Student: The target is a type II toxin-antitoxin system toxin of the RelE/ParE family, from Chromatiaceae, and its sequence here may be one domain of the protein. The binder is a nanobody. Both are numbered sequentially along the chains shown, not by an antibody scheme.
Target sequence: MRVHWHPSARDEADLAAAFYQRQREGLGRRFLDSLDDAVARASARPGIYPTLAPGIRKCRLKTFPYALVFRGEREIQILAVMHARRTPDYWRNRA
Starting nanobody: QVQLQESGGGLVQAGGSLRLSCAASGRLRSFRAMGWFRQAPGKEREFVTAINESGDPINYADSVKGRFTISRDNAKNTAYLQMNSLKPEDTAVYYCAGSVVYRAERASEYVYWGQGTQVTVSS

Predicted structure:
Amino acid sequence: MRVHWHPSARDEADLAAAFYQRQREGLGRRFLDSLDDAVARASARPGIYPTLAPGIRKCRLKTFPYALVFRGEREIQILAVMHARRTPDYWRNRA
Amino acid sequence: QVQLQESGGGLVQAGGSLRLSCAASGRLRSFRAMGWFRQAPGKEREFVTAINESGDPINYADSVKGRFTISRDNAKNTAYLQMNSLKPEDTAVYYCAGSVVYRAERASEYVYWGQGTQVTVSS
């Protein structure tokens, strides 16, 4: 299973992890572990996750207020690491 | 589960060389920076060197400049520390660490840590 990251999605992930790390030691790691878990779940069974747009799906992180926005089936493209409070379509120019 | 595993430590005579490796497993994308720290018995952990994902060294501790070289292979998610002209003062447990910050020099900026590998330099 191949996973590709849009550069802006990678930036979002890293900024979130750095933010949590500044709040408390170990919290950046917990965020990245939760993110890696979400990527693994989306990669293993992409079709079970709800659609946001034609061909584009959302997989929520388990313990953080973020969701993975992705497309694809055999190869997964990560379009966003989206905070729950963002407008749900700001990533559309990345598709 | 992300894990960092150091290898290549051991016993070496003064003036000798060792090459340490740190492999990151369980991670689907590379770190913005990978670094090496060391801790000798009874001393505080100290920064040795780090390298960003572009392959540029961030810094070297003064005590190792000119003797140690950091490199990385992003395809393998692995960092390397070539240690030449080793001295007894280099004896320590060496820890690999990973960060999402490009210019991470402080231990608090590193989110993942390896278990450490012992380097012992005898006279």
What does the site look like, and how does the nanobody meet it?

Tutor: The site is mostly helical. R10, D11, D14, A17, A18 and Q21 form one stretch, and G28, R29, L32, D33, L35, D36, V39 and A40 another, with V3 and W5 on strands and E25 in a loop. Acids, arginines and small nonpolar patches lie side by side. In the starting nanobody's CDR1, R32 forms salt bridges with the target's D11 and D14, R27 pairs with D36, L28 rests on V39, and R29 reaches W5 and D14. E53 in CDR2 pairs with R10. In CDR3, V100 touches D14, A17 and A18, V111 meets Q21 and G28, and Y112 lies on R29 and L32 and hydrogen-bonds to D33. Structures and rankings alike are computed; no laboratory measurement of binding supports them.

Student: The first candidate carries L28Y+A33V+V111F, two substitutions in CDR1 and one in CDR3. How does it fare?

Tutor: It comes out ahead of the starting design in the prediction, so all three substitutions carry forward into the new parent. L28 touched only the target's V39, while Y28 covers V3, D36, V39 and A40. F111 keeps Q21 and G28 and adds A17, R29 and L32. Position 33 has no lasting contact before or after, and V100 gives up A17 and A18. The larger aromatic side chains probably help by covering more surface, but the three changes aren't separated.

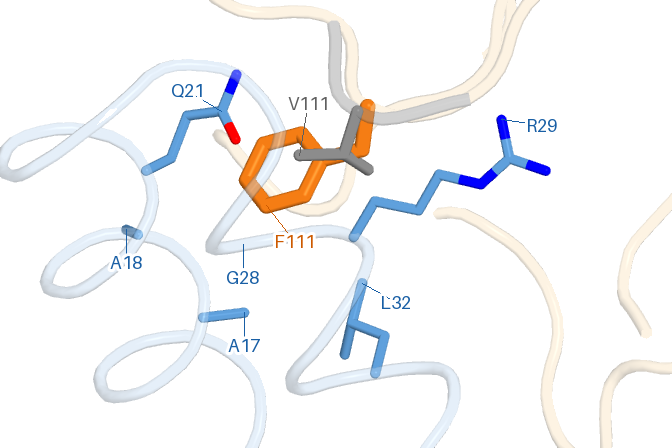
V111F in close-up, with the old side chain gray, the new one orange and the target's A17, A18, Q21, G28, R29 and L32 blue. In every panel, a dashed line is a polar contact in that particular model; the discussion ignores those that don't recur across predictions.

Student: Next, F111Y+Y112F moves a hydroxyl from one CDR3 neighbor to the other. What happens?

Tutor: This candidate comes out far behind the parent in the prediction. Y111 still covers the target's A17, Q21 and G28, and gains A18 with a hydrogen bond to its backbone, but loses R29 and L32. F112 stays against R29 and L32, without Y112's hydrogen bonds to D33 and to the backbone of R29. Losing those polar links may hurt, though the pair can't be untangled. Y28 also loses D36, V39 and A40.

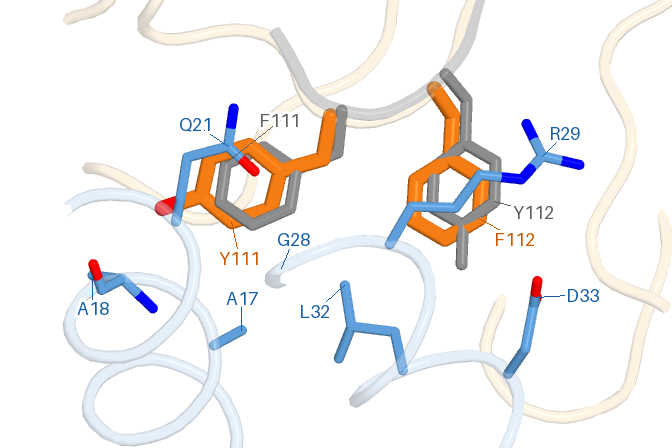
F111Y and Y112F beside the target's A17, A18, Q21, G28, R29, L32 and D33.

Student: What about R32D+Y110F, which reverses a charge in CDR1 and removes a hydroxyl in CDR3?

Tutor: It falls far behind the parent in the prediction. R32 bridges the target's D11 and D14, despite having R10 close by; Y110 only grazes Q21. The variant's pose is too uncertain for its new contacts to be read. An acid at 32 would plausibly repel D11 and D14 where the arginine attracted them, but Y110F came along too.

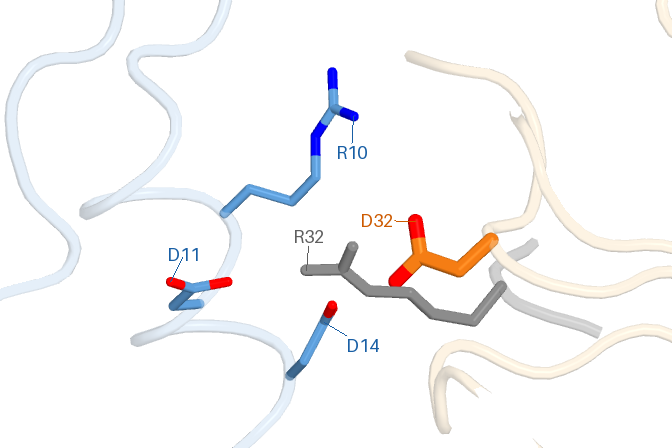
R32D in close-up with the target's R10, D11 and D14.

Student: F31M changes one CDR1 aromatic into a flexible, nonpolar side chain. Does that matter?

Tutor: The candidate comes out behind the parent in the prediction, though not by a large margin. Both F31 and M31 have only marginal contact with the target's R10, so the position itself explains little. Elsewhere, R29 swaps its salt bridge from D14 to D36, and Y112 loses its hydrogen bond to D33, which may contribute.

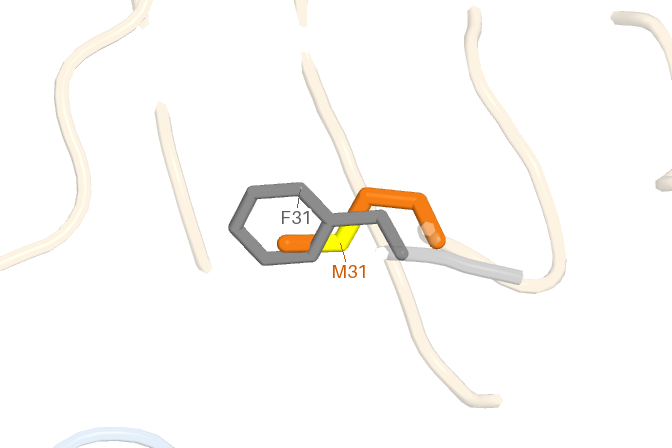
F31M in close-up, with no target residue near enough to be drawn.

Student: Now V100W, a much larger side chain in CDR3?

Tutor: It lands far behind the parent in the prediction. Yet V100 and W100 are both listed against the target's D14 and L32, so the contacts don't explain the drop. Tryptophan's bulk may simply suit this spot poorly.

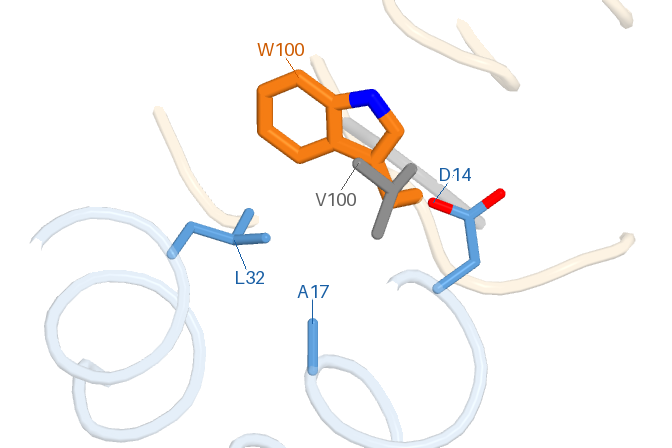
V100W in close-up with the target's D14, A17 and L32.

Student: R29L replaces a CDR1 arginine with a neutral, nonpolar residue. What does that do?

Tutor: The candidate comes out ahead of the parent in the prediction, and L29 joins the carried-forward substitutions. R29 touched the target's W5 and R10 and formed a salt bridge with D14. L29 gives up that bridge but keeps W5 and R10, and the binder's R27 now also touches L32. Removing a positive charge from beside R10 probably outweighs the lost pairing.

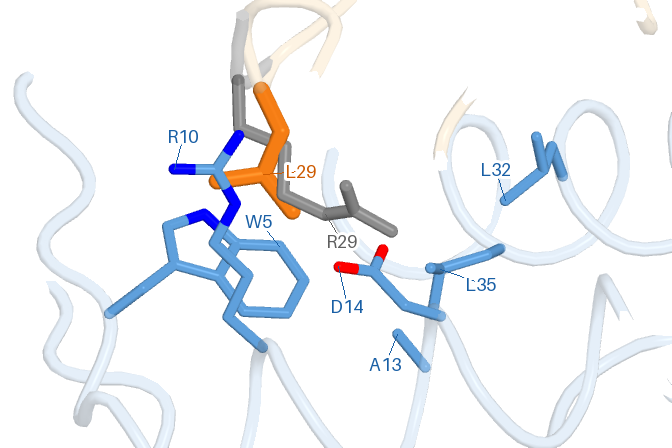
R29L in close-up with the target's W5, R10, A13, D14, L32 and L35.

Student: And V100Y, on that new parent?

Tutor: It comes out far behind in the prediction. Y100 has the same listed partners as V100, the target's D14 and L32, so again the contacts are silent. As with tryptophan, excess size is a reasonable suspicion.

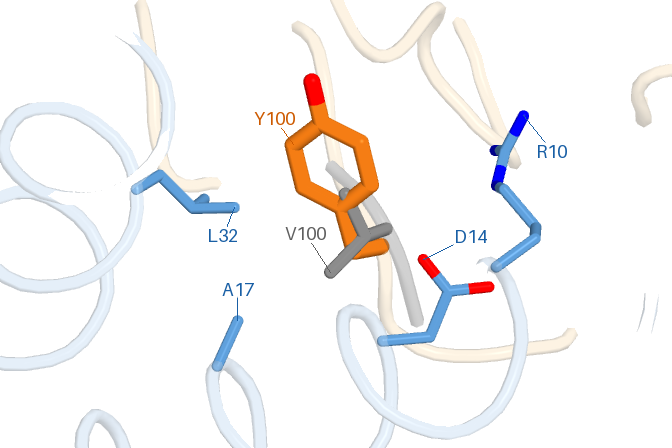
V100Y in close-up with the target's R10, D14, A17 and L32.

Student: Then Y28T+Y110F+F111V, one substitution in CDR1 and two in CDR3?

Tutor: This candidate drops far behind the parent in the prediction. Y28 covered the target's V3, D36, V39 and A40, whereas T28 just brushes W5. V111 keeps only Q21 of F111's five partners, and position 110 is almost unchanged. R27 loses its salt bridge with D36 and V100 loses L32, while Y102 gains a hydrogen bond to D11. The smaller side chains at 28 and 111 likely leave surface uncovered, but the shares are unknown.

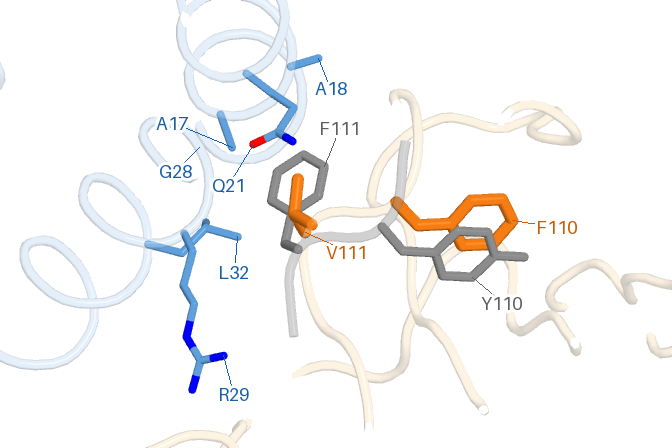
Y110F and F111V in close-up with the target's A17, A18, Q21, G28, R29 and L32.

Student: How about V100Y+F111V, which enlarges one CDR3 side chain and shrinks another?

Tutor: It, too, comes out far behind the parent in the prediction. Y100 stays with the target's D14 and L32, while V111 retains Q21, G28 and R29 but loses A17 and L32. Y28 gains a backbone hydrogen bond to W5. V100Y fell just as clearly on its own, so this result can't show what F111V adds.

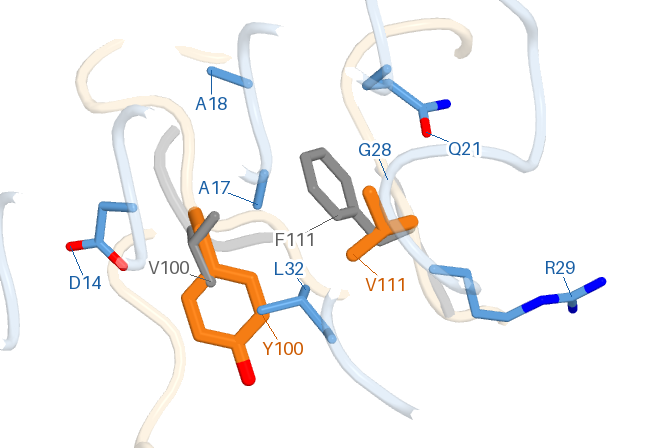
V100Y and F111V in close-up with the target's D14, A17, A18, Q21, G28, R29 and L32.

Student: S108R+Y112F adds a positive charge in CDR3 and removes a hydroxyl there. The outcome?

Tutor: The candidate comes out behind the parent in the prediction, by a moderate step. The backbone at 108 keeps its hydrogen bond to the target's Q21 whichever side chain is present. F112 still rests on R29 and L32 but lacks the tyrosine's hydrogen bonds to D33 and to the backbone of R29. That lost polarity may be the cause, though S108R can't be excluded.

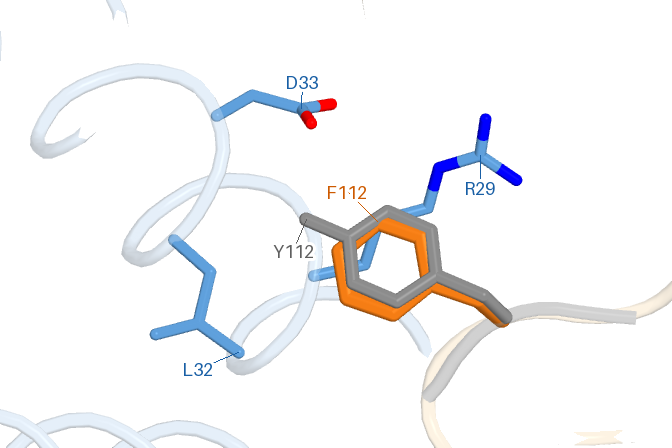
Y112F in close-up with the target's R29, L32 and D33.

Student: R32L puts a neutral side chain at the CDR1 position that pairs with two acids. What then?

Tutor: It ends far behind the parent in the prediction. R32 held salt bridges with the target's D11 and D14; leucine has no charge to offer them, which probably matters. The variant's own pose isn't predicted reliably, so its contacts remain unknown.

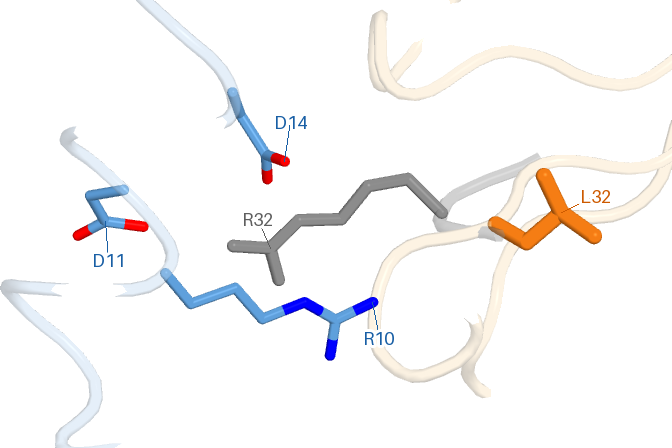
R32L, laid onto the earlier design's pose, with the target's R10, D11 and D14.

Student: Y28L+F111W changes an aromatic residue in each of the two main loops. How does it do?

Tutor: It comes out far behind the parent in the prediction. L28 has no stable partner, where Y28 had the target's V3, D36, V39 and A40. W111 keeps A17, Q21, G28 and L32 but misses R29. V100 loses D14, and S108 loses its backbone hydrogen bond to Q21. Less coverage at 28 may contribute, but the two substitutions aren't separated.

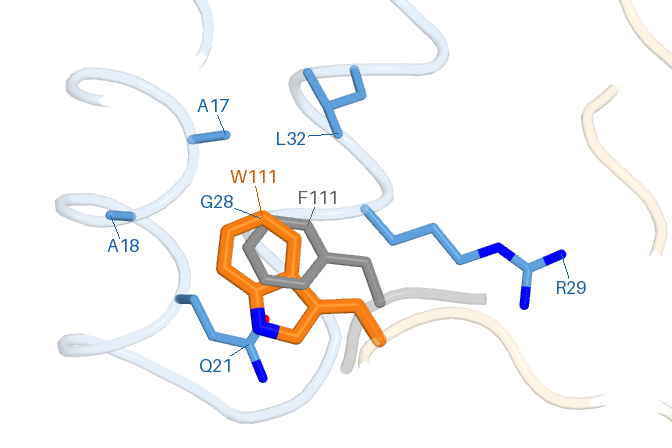
F111W in close-up with the target's A17, A18, Q21, G28, R29 and L32.

Student: Y28F+L29P alters two adjacent CDR1 residues. Does the loop keep its hold?

Tutor: The candidate falls far behind the parent in the prediction. F28 keeps the target's V3 and gains W5, but loses D36, V39 and A40. P29 still touches W5 and R10, as L29 did. R27 loses its salt bridge with D36, a plausible part of the cost, but neither substitution can be blamed alone.

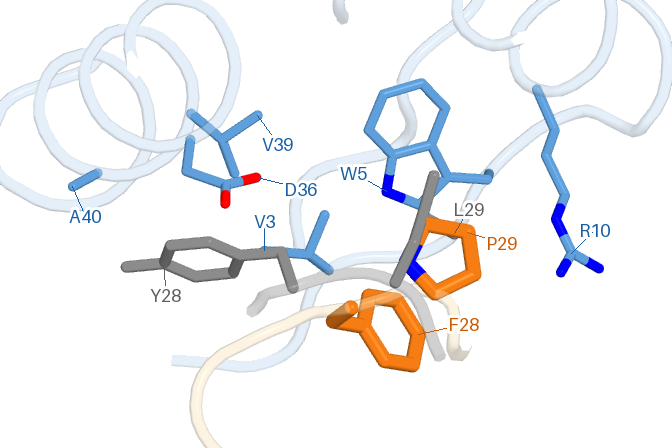
Y28F and L29P in close-up with the target's V3, W5, R10, D36, V39 and A40.

Student: L29R+F31Y+F111Y restores the arginine at 29 and adds two hydroxyls. What is predicted?

Tutor: It comes out far behind the parent in the prediction. R29 regains the salt bridge with the target's D14 but leaves W5 and R10. Y31 grazes R10 much as F31 did, and Y111 loses only G28. R27 also loses L32, and S108 its backbone hydrogen bond to Q21. A charge returning near R10 may be unfavorable, but three changes share the result.

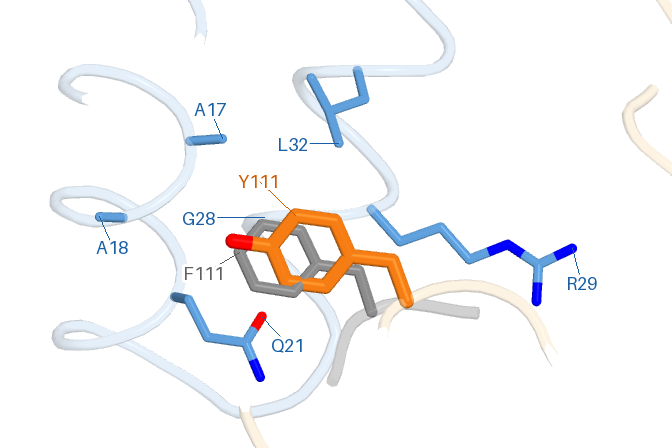
F111Y in close-up with the target's A17, A18, Q21, G28, R29 and L32.

Student: Now F111V by itself?

Tutor: It comes out far behind the parent in the prediction, and here a single substitution accounts for the change. V111 holds the target's Q21 and G28 but loses A17, R29 and L32. V100 loses L32, and S108 its backbone hydrogen bond to Q21. Valine is probably too small to cover this patch.

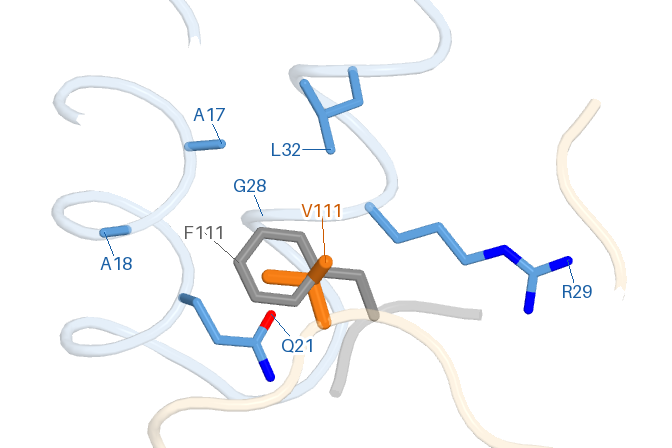
F111V in close-up with the target's A17, A18, Q21, G28, R29 and L32.

Student: And L29R+F111V together?

Tutor: That candidate is far behind the parent in the prediction. R29 keeps the target's W5 but not R10, and V111 again holds only Q21 and G28. R27 loses L32 and D36, Y28 loses V3, and V100 gains A18. F111V alone already fell far behind, so what L29R adds is unclear.

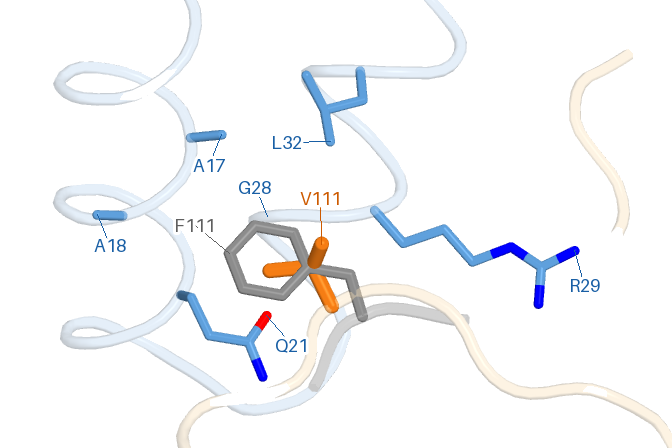
F111V, from the L29R+F111V candidate, with the target's A17, A18, Q21, G28, R29 and L32.

Student: What of S30R+V101I, one substitution in CDR1 and one in CDR3?

Tutor: It comes out ahead of the parent in the prediction, so both substitutions are carried forward. The backbone at 30 keeps its hydrogen bond to the target's R10. V101 only skimmed A18, while I101 rests firmly on it, and Y112 now also touches D33. Isoleucine's extra size may help, but R30 arrived with it, so the credit stays shared.

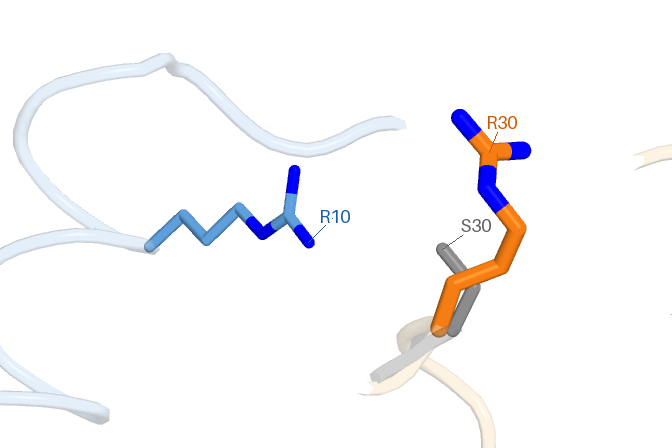
S30R in close-up with the target's R10.

Student: Which design stands as the best overall?

Tutor: This last parent does, with L28Y+R29L+S30R+A33V+V101I+V111F relative to the start. It comes out far ahead of the starting design in the prediction, and its modelled interface is a confident one.
Final nanobody: QVQLQESGGGLVQAGGSLRLSCAASGRYLRFRVMGWFRQAPGKEREFVTAINESGDPINYADSVKGRFTISRDNAKNTAYLQMNSLKPEDTAVYYCAGSVIYRAERASEYFYWGQGTQVTVSS

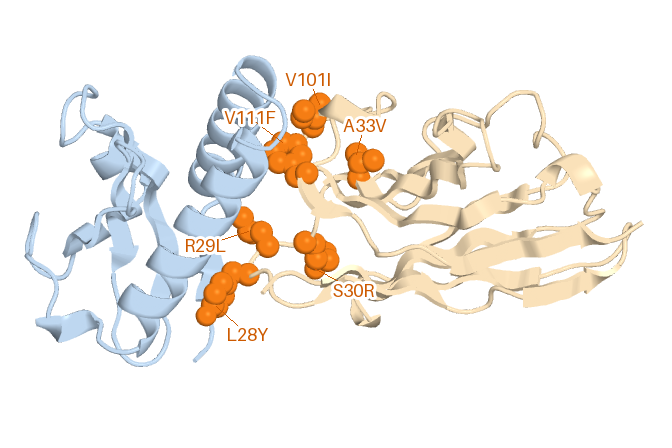
The whole final complex, target pale blue and nanobody pale orange, with side chains that differ from the start as orange spheres.

Student: So what does this target want from a binder?

Tutor: The predictions favor a positive charge at 32, facing D11 and D14: R32L alone falls far behind, and R32D does so alongside Y110F. At 29 they favor nonpolar leucine, since R29L alone moves ahead. At 111 they favor phenylalanine across A17, Q21, G28, R29 and L32. Valine alone is far worse there; tyrosine and tryptophan also fall, but only in combinations. At 100, compact valine is preferred, and both large aromatics tested alone do badly.

Other lessons are softer. Tyrosine at 28 spans V3, D36, V39 and A40, and every candidate replacing it falls far behind, always with another substitution present. Y112, with its hydroxyl near D33, looks worth keeping, though Y112F was never tested alone. F31 is better kept than changed to methionine, for reasons the contacts don't show. I101 and R30 are favored only as a pair. R27 with D36 and E53 with R10 are charge pairs in the final model, but neither binder residue was varied. What to avoid, then, is an acidic or neutral side chain at 32, bulk at 100 and a small side chain at 111.